# Designing a minibinder against a DUF424 domain-containing protein

The site on this DUF424 domain-containing protein poses a problem of mixed chemistry. Aliphatic side chains on its strands and aromatic rings on a helix lie among lysines, an arginine, acidic residues and exposed backbone groups. A binder has to cover the nonpolar surface while giving each polar group either a partner or continued access to water.

Target sequence: MFVNIIESYRNVIAIADEELIGKQFFEGKKQLDIKESFYKGENEKTLPEEEVKEIMINLSREDATFNLVGEHSIRCAIEVGIITEDQILKIDEIPYSLVLL

Starting binder, 92 residues: GPSEKDKEKVIEFFKKLKKLMKEMSDEDAKKLGKKLEELLEEHPVQASAFAHILFEIAKNGDFDEKLVKELFETQPDFFMYVKADFKKDFFN

Co-folded model of the target and the binder:
């Protein structure tokens, strides 16, 4: 998984399964565009599941936005409890979730 | 990457949007919310960055210019599209 943290008073946390980076998925008018610049940024390597879960737990205690894409990223988020199953959406079978509030 | 001129245009757009959000009627607020919902439905990944800034304005009455520039740099074409689209609906 790639993790990109854009720091501010309220952090933006983008997490995506590595195989999805740079791909686009379509379903009718809906589009997932997995921008490398947003999800990977300047991070050159993926993080292992345990590190990603630690980041999710630690940053969920702060006022932050989460943008999660992919089966592995979504599974991690469910397991640590930052989202619930009813917050999972799909476009072209690709699961994603947005924690904006 | 995007030019400094384009970054300045996006900052000015959010300054105008902040001013609109301070003074908007309930009707304008519904229109803005509906527009955001459509963007999030059709372009959830890209629109989430834009939505983050709007919620920052709604919650704090202001936005972080550095964050706006950083988010704009990740998705410049989308931000310019949204700026043009919003200009038609709210500023002209």
């Amino acid at each position: 998984m790639f993790v990109n943290i854009i720091e501010s008073y309220r952090n933006v946390i983008a997490i995506a399964d590595e195989e999805l980076i740079g791909k686009q998925f379509f379903e009718g008018k809906k589009q997932l565009d997995i921008k490398e610049s947003f999800y990977k940024g300047e991070n050159e390597k993926t993080l292992p599941e345990e590190e990603v879960k630690e980041i999710m737990i630690n940053l969920s205690r702060e006022d932050a936005t989460f943008n999660l894409v992919g089966e592995h990223s979504i599974r991690c988020a469910i397991e640590v409890g930052i989202i619930t199953e009813d917050q999972i959406l799909k476009i072209d079978e690709i699961p994603y979730s947005l924690v904006l509030l | 990457g995007p030019s400094e001129k384009d970054k300045e245009k996006v900052i000015e757009f959010f300054k105008k949007l902040k001013k609109l959000m301070k003074e908007m009627s309930d009707e304008d607020a519904k229109k803005l919310g509906k527009k955001l919902e459509e963007l999030l439905e059709e372009h959830p990944v890209q629109a989430s960055a834009f939505a983050h800034i709007l919620f920052e304005i709604a919650k704090n009455g202001d936005f972080d210019e550095k964050l706006v520039k950083e988010l704009f740099e990740t998705q410049p074409d989308f931000f310019m599209y949204v700026k043009a689209d919003f200009k038609k609906d709210f500023f002209n």

All structures and binding outcomes described here come from computational prediction, and none is measured.

The starting binder meets the target through helices 2, 3 and 4 and the loops between them. Each mutant is built on and compared with the reference, meaning the best design so far, which at first is the starting binder. Target residues are labelled as such, and all others belong to the binder.

Mutant 1. Swapping in L67T is predicted to leave an about equally good binder. On helix 4, L67 rests against target I6 and S8. The smaller threonine gives up target I6 but hydrogen-bonds to target S8, and E56 replaces D64 as another partner of that serine. The polar gains may offset the lost packing. The edit is not kept.

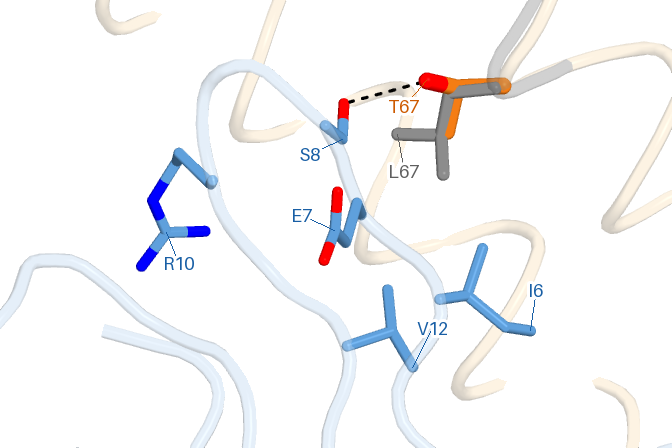
L67T near target I6, S8 and V12, with the old side chain in gray, the new one in orange and target residues in blue. Each close-up shows one of several predicted models, with close polar atoms joined by dashes; the text counts only contacts that most of the models share.

Mutant 2. If the binder is given H52E, it is predicted to bind the target worse. H52, on helix 3, lies against target R10, V12 and T65, with hydrogen bonds to target T65 and the backbone of target R10. Glutamate remains bonded to both and adds a salt bridge to the arginine, but L40, L67 and L71 lose nonpolar contacts. The salt bridge may not repay those losses and the cost of partly burying a charge.

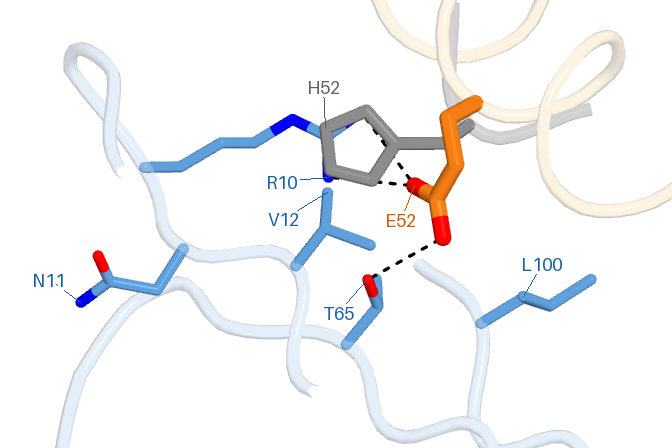
H52E among target R10, V12 and T65.

Mutant 3. Once H43S/L71W/T74P is made, the binder is predicted to grip far more loosely than the reference. Serine preserves the hydrogen bond from loop position 43 to target Q31, and on helix 4 tryptophan adds target F38 to the leucine's contact with target V12. Proline loses the backbone hydrogen bond between T74 and target S37 and only grazes the surface. It may distort the helix, though its effect cannot be separated from the other edits.

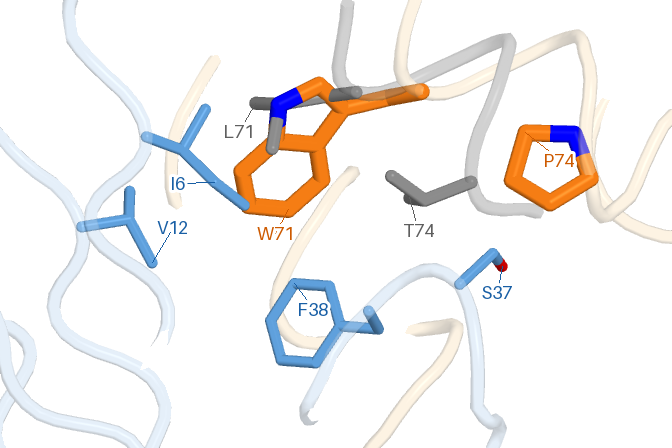
L71W and T74P with target V12, S37 and F38.

Mutant 4. With L67F on the binder, predicted affinity roughly matches the reference. The ring keeps the leucine's contacts with target I6 and S8 and reaches target V12, while E56 gains hydrogen bonds along the target's S8 to R10 loop. However, D64, E70 and L71 lose contacts on the same patch, so the edit seems mainly to redistribute interactions.

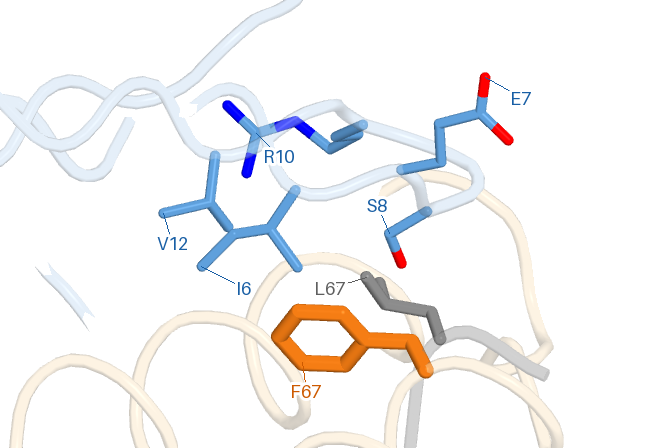
L67F beside target I6, S8, R10 and V12.

Mutant 5. One would expect L40Q/F55A/E70Q to bind more weakly than the reference. L40 on helix 2 and F55 on helix 3 both cover target L100, and F55 also covers target L101. Q40 has no lasting contact and A55 only brushes target R10, whereas Q70 meets target I6 as the glutamate does. Uncovering the target's terminal leucines is the likeliest cause, although no edit is isolated.

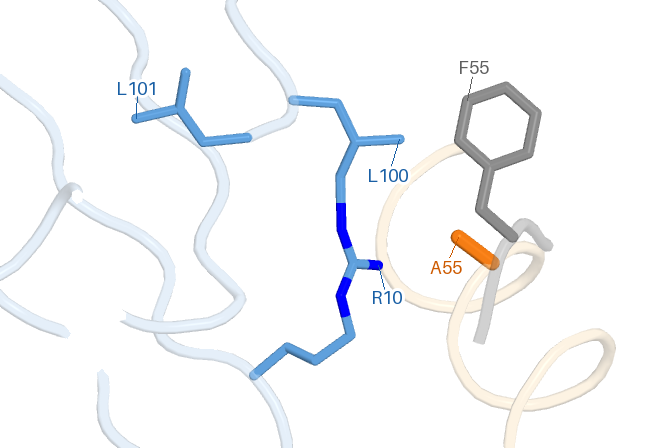
F55A with target R10, L100 and L101.

Mutant 6. Swapping in E70H leaves modelled binding about as strong as before. Glutamate and histidine both lean on target I6 from helix 4. Elsewhere, K59 gains contact with target R10 and L71 loses target V12. An isoleucine side chain offers nothing to pair with a charge, which may explain why the carboxylate is dispensable.

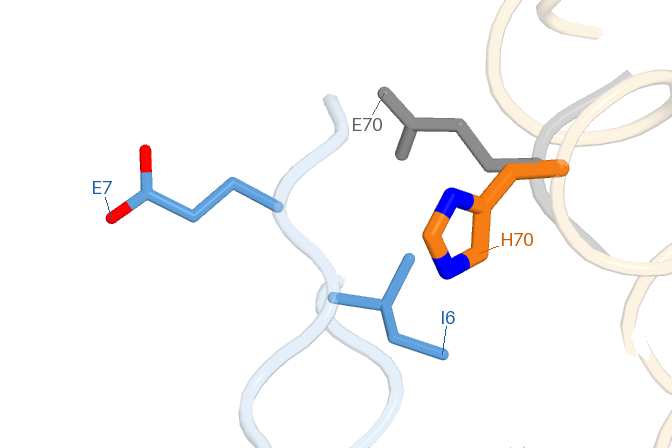
E70H next to target I6 and E7.

Mutant 7. If the binder is given P44L, it is predicted to bind far worse. P44 begins helix 3 and fits against target I91 and Y96. Leucine sits against target Y96 and L98 instead, while L40 loses target L100 and L67 loses target I6. Losses so far apart suggest that the compact, rigid proline helps seat the whole binder.

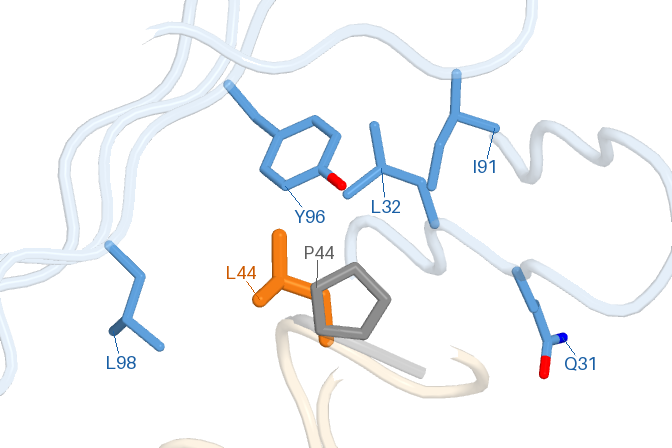
P44L with target I91, Y96 and L98.

Mutant 8. Once H43L/V45E/D64Y is made, the computed grip is far looser than that of the reference. Beforehand, loop residues H43 and D64 hydrogen-bond to target Q31 and S8 respectively, and V45 on helix 3 touches target Y39. The mutant cannot be placed reliably, so its contacts are unknown. A charge facing an aromatic patch and the loss of polar partners are both plausible causes.

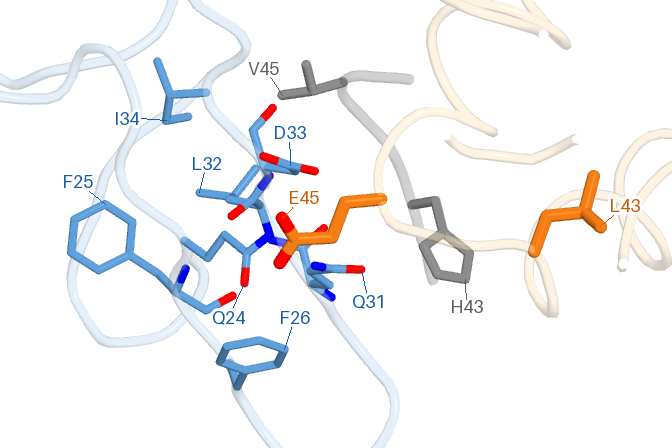
V45E and H43L near target Q31, L32 and D33, with the mutant laid onto the earlier design's pose.

Mutant 9. With E41Y on the binder, expected affinity is about level with the reference. Either side chain lies along target K30 from helix 2, and the other contacts are unchanged. Since removing the acid costs nothing evident, this contact probably depends little on charge pairing.

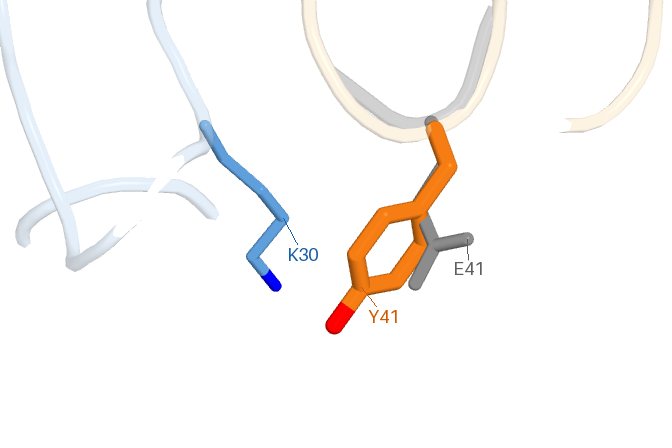
E41Y alongside target K30.

Mutant 10. One would expect V45Y to bind far more weakly than the reference. The valine's contact with target Y39 gives way to a complex with no dependable arrangement. This edit stands alone, so position 45 is responsible. A reasonable inference is that tyrosine is too large for a space that suits a short, branched side chain.

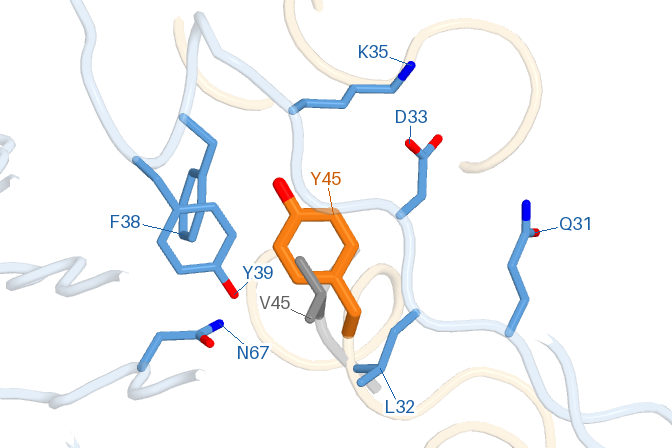
V45Y with target L32, F38, Y39 and N67.

Mutant 11. Swapping in E42R/F55D/D64V is predicted to leave a far weaker binder. In the reference, E42 on helix 2 lies against target K29, F55 covers target L100 and L101, and D64 bonds to target S8. The mutant's placement is too uncertain to read contacts from. Arginine near lysines, aspartate near leucines and a valine side chain unable to hydrogen-bond could each contribute.

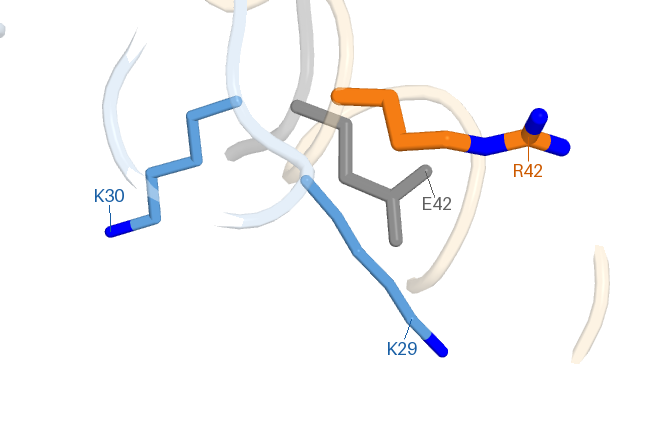
E42R near target K29 and K30.

Mutant 12. If the binder is given F55Y, it is expected to bind much as before. Tyrosine covers target L100 and L101 just as phenylalanine does, with no changes elsewhere. The shared aromatic ring appears to do the work, which fits the poorer predictions for the combinations containing A55 or D55. The starting binder remains the reference.

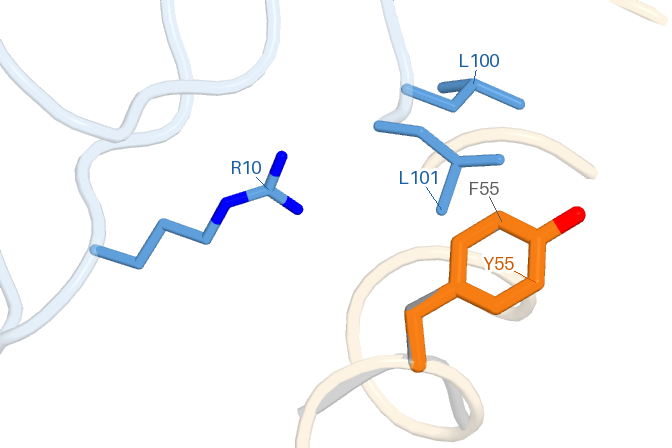
F55Y with target R10, L100 and L101.

Mutant 13. Once V45I/T74H/Y81F is made, the binder is predicted to grip more tightly than the reference. Where valine meets only target Y39, isoleucine also reaches target L32, I34 and F38. H74, like the threonine, hydrogen-bonds to target S37 and touches target F38, while position 81 on helix 5 has no stable target contact in either form. Fuller nonpolar packing may outweigh contacts lost by L67 and L71, but no single edit can be credited. All three are carried forward in the new reference.

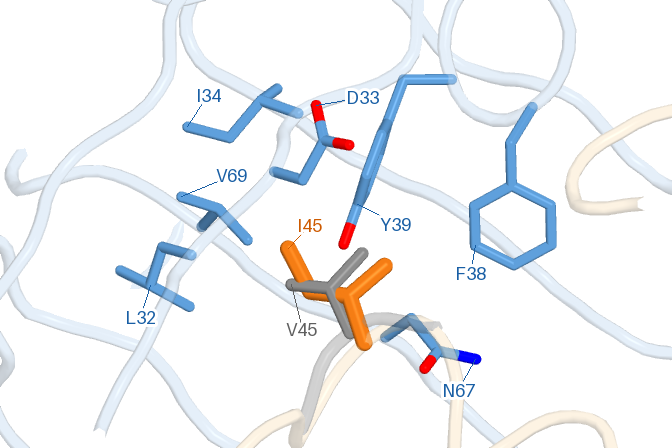
V45I among target L32, I34, F38 and Y39.

Mutant 14. With I45T on the binder, computed affinity is about that of the new reference. Threonine keeps target Y39 and loses target L32, I34 and F38, but gains hydrogen bonds with target N67 and the backbone of target D33. Polar bonds apparently can substitute for some packing when the side chain stays small and branched. I45 is retained.

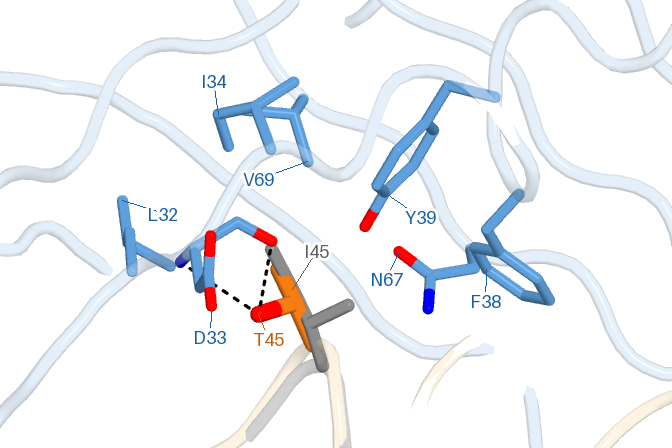
I45T with target L32, D33, Y39 and N67.

Mutant 15. One would expect Q75F to bind more tightly than the reference. In the loop after helix 4, glutamine hardly reaches target F38, whereas phenylalanine settles against both target F38 and K35. The ring probably benefits from an aromatic neighbour and the lysine's hydrocarbon stem. Q46 and E56 also gain hydrogen bonds to target Q31 and S8 respectively, although I45 loses target I34. This mutant becomes the reference.

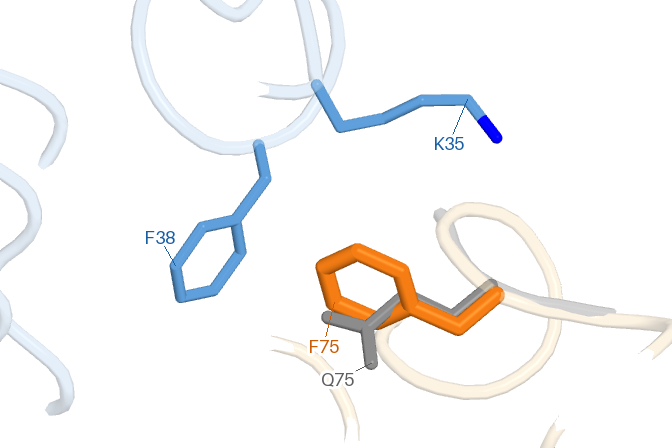
Q75F beside target K35 and F38.

Mutant 16. Swapping in S48A/E56Q/H74T is expected to leave a weaker binder. On helix 3, A48 gains contact with target L100 but lacks the serine's hydrogen bond to target N67. Q56 keeps the bond to target S8, yet it loses packing against target R10, as do H52 and K59. T74 lacks the histidine's hydrogen bonds to target K35 and S37. The cost may be spread across these polar sites.

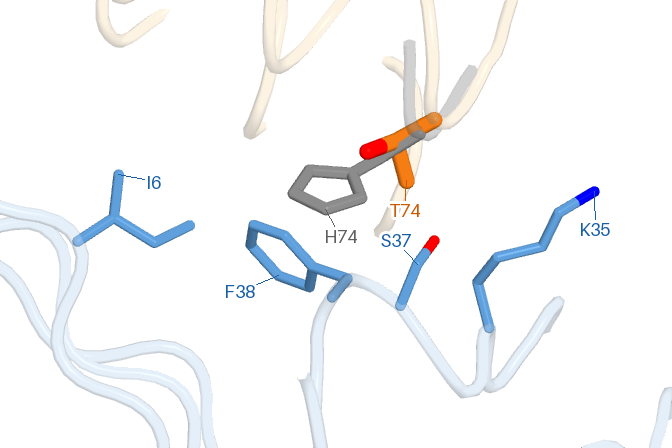
H74T with target K35, S37 and F38.

Mutant 17. If the binder is given I45V/D64A/E70D, it is predicted to bind worse. Each edit shortens a side chain: V45 no longer reaches target L32, A64 keeps target Y9 but loses the hydrogen bond to target S8, and D70 scarcely meets target I6. Several small losses of reach may add up, though their shares are unknown.

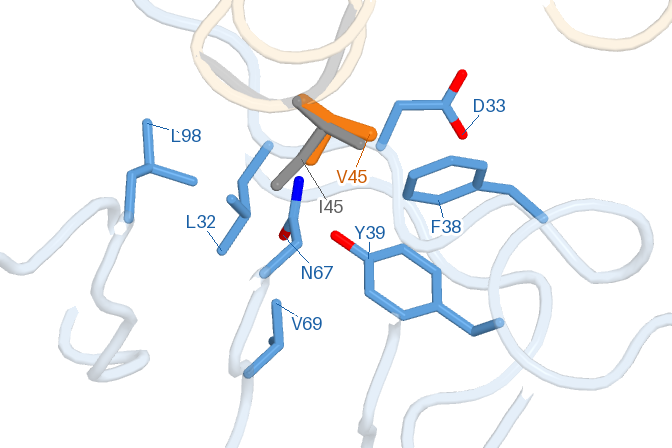
I45V among target L32, F38 and Y39.

Mutant 18. Once E42Q is made, the modelled grip is about as tight as that of the reference. Glutamine drops the contact with target K29 but preserves the hydrogen bond between its own backbone and that of target Q31. The main chain thus seems to matter more here than the negative charge. E42 stays.

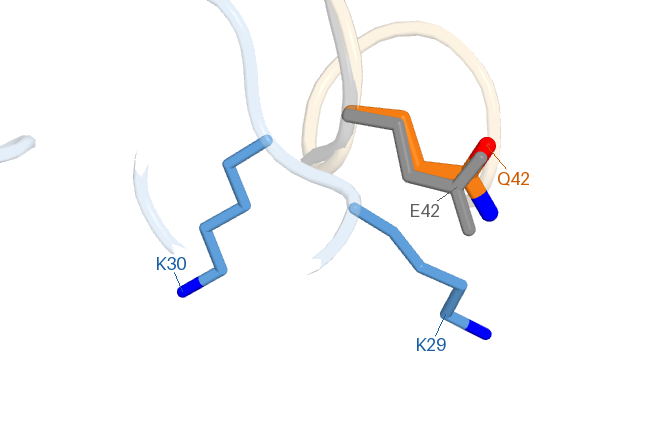
E42Q near target K29 and K30.

Mutant 19. With F63K on the binder, predicted affinity falls far below the reference. F63, in the loop before helix 4, only skims target Y9, and lysine makes no lasting contact, so direct contacts do not explain so large a drop. Farther away, H52 loses its hydrogen bond and packing with target T65, and H43 its packing with target Q31. The phenylalanine may support the binder's own fold.

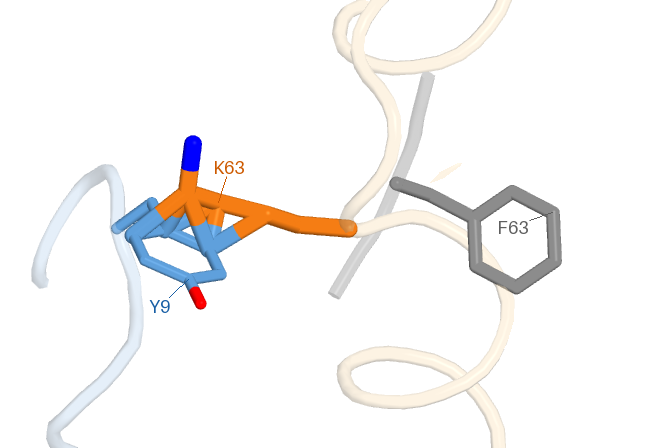
F63K with target Y9.

The best design overall is mutant 15, which carries V45I/T74H/Q75F/Y81F. It is predicted to bind far better than the starting binder, and its interface is modelled with confidence.

Final sequence: GPSEKDKEKVIEFFKKLKKLMKEMSDEDAKKLGKKLEELLEEHPIQASAFAHILFEIAKNGDFDEKLVKELFEHFPDFFMFVKADFKKDFFN

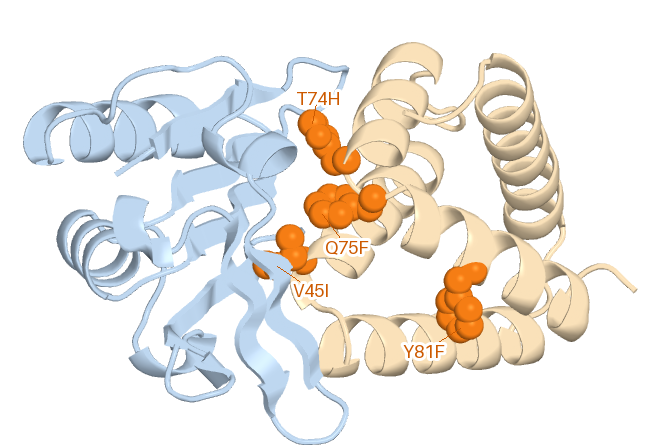
The final complex, with the target in pale blue, the binder in pale orange and side chains that differ from the start as orange spheres.

The predictions favor closely fitted, largely nonpolar side chains on the target's hydrophobic patches. These are proline at binder position 44 against target I91 and Y96, a compact branched residue at 45 against target Y39 (isoleucine or threonine), and phenylalanine at 75 against target K35 and F38. Evidence from combined edits also supports leucine at 40 and an aromatic ring at 55 over the target's terminal leucines.

Around these patches, the favored design keeps its hydrogen bonds: H52 with target R10 and T65, the backbone of position 42 with target Q31 and, on less direct evidence, S48, D64 and H74 with target N67, S8 and S37 respectively. Positions 41, 67 and 70 tolerate the single edits tried without a predicted gain. The changes to avoid are leucine at 44, a bulky ring at 45, glutamate at 52 and lysine in place of F63, along with combinations that strip away several hydrogen bonds or point charges at nonpolar surface.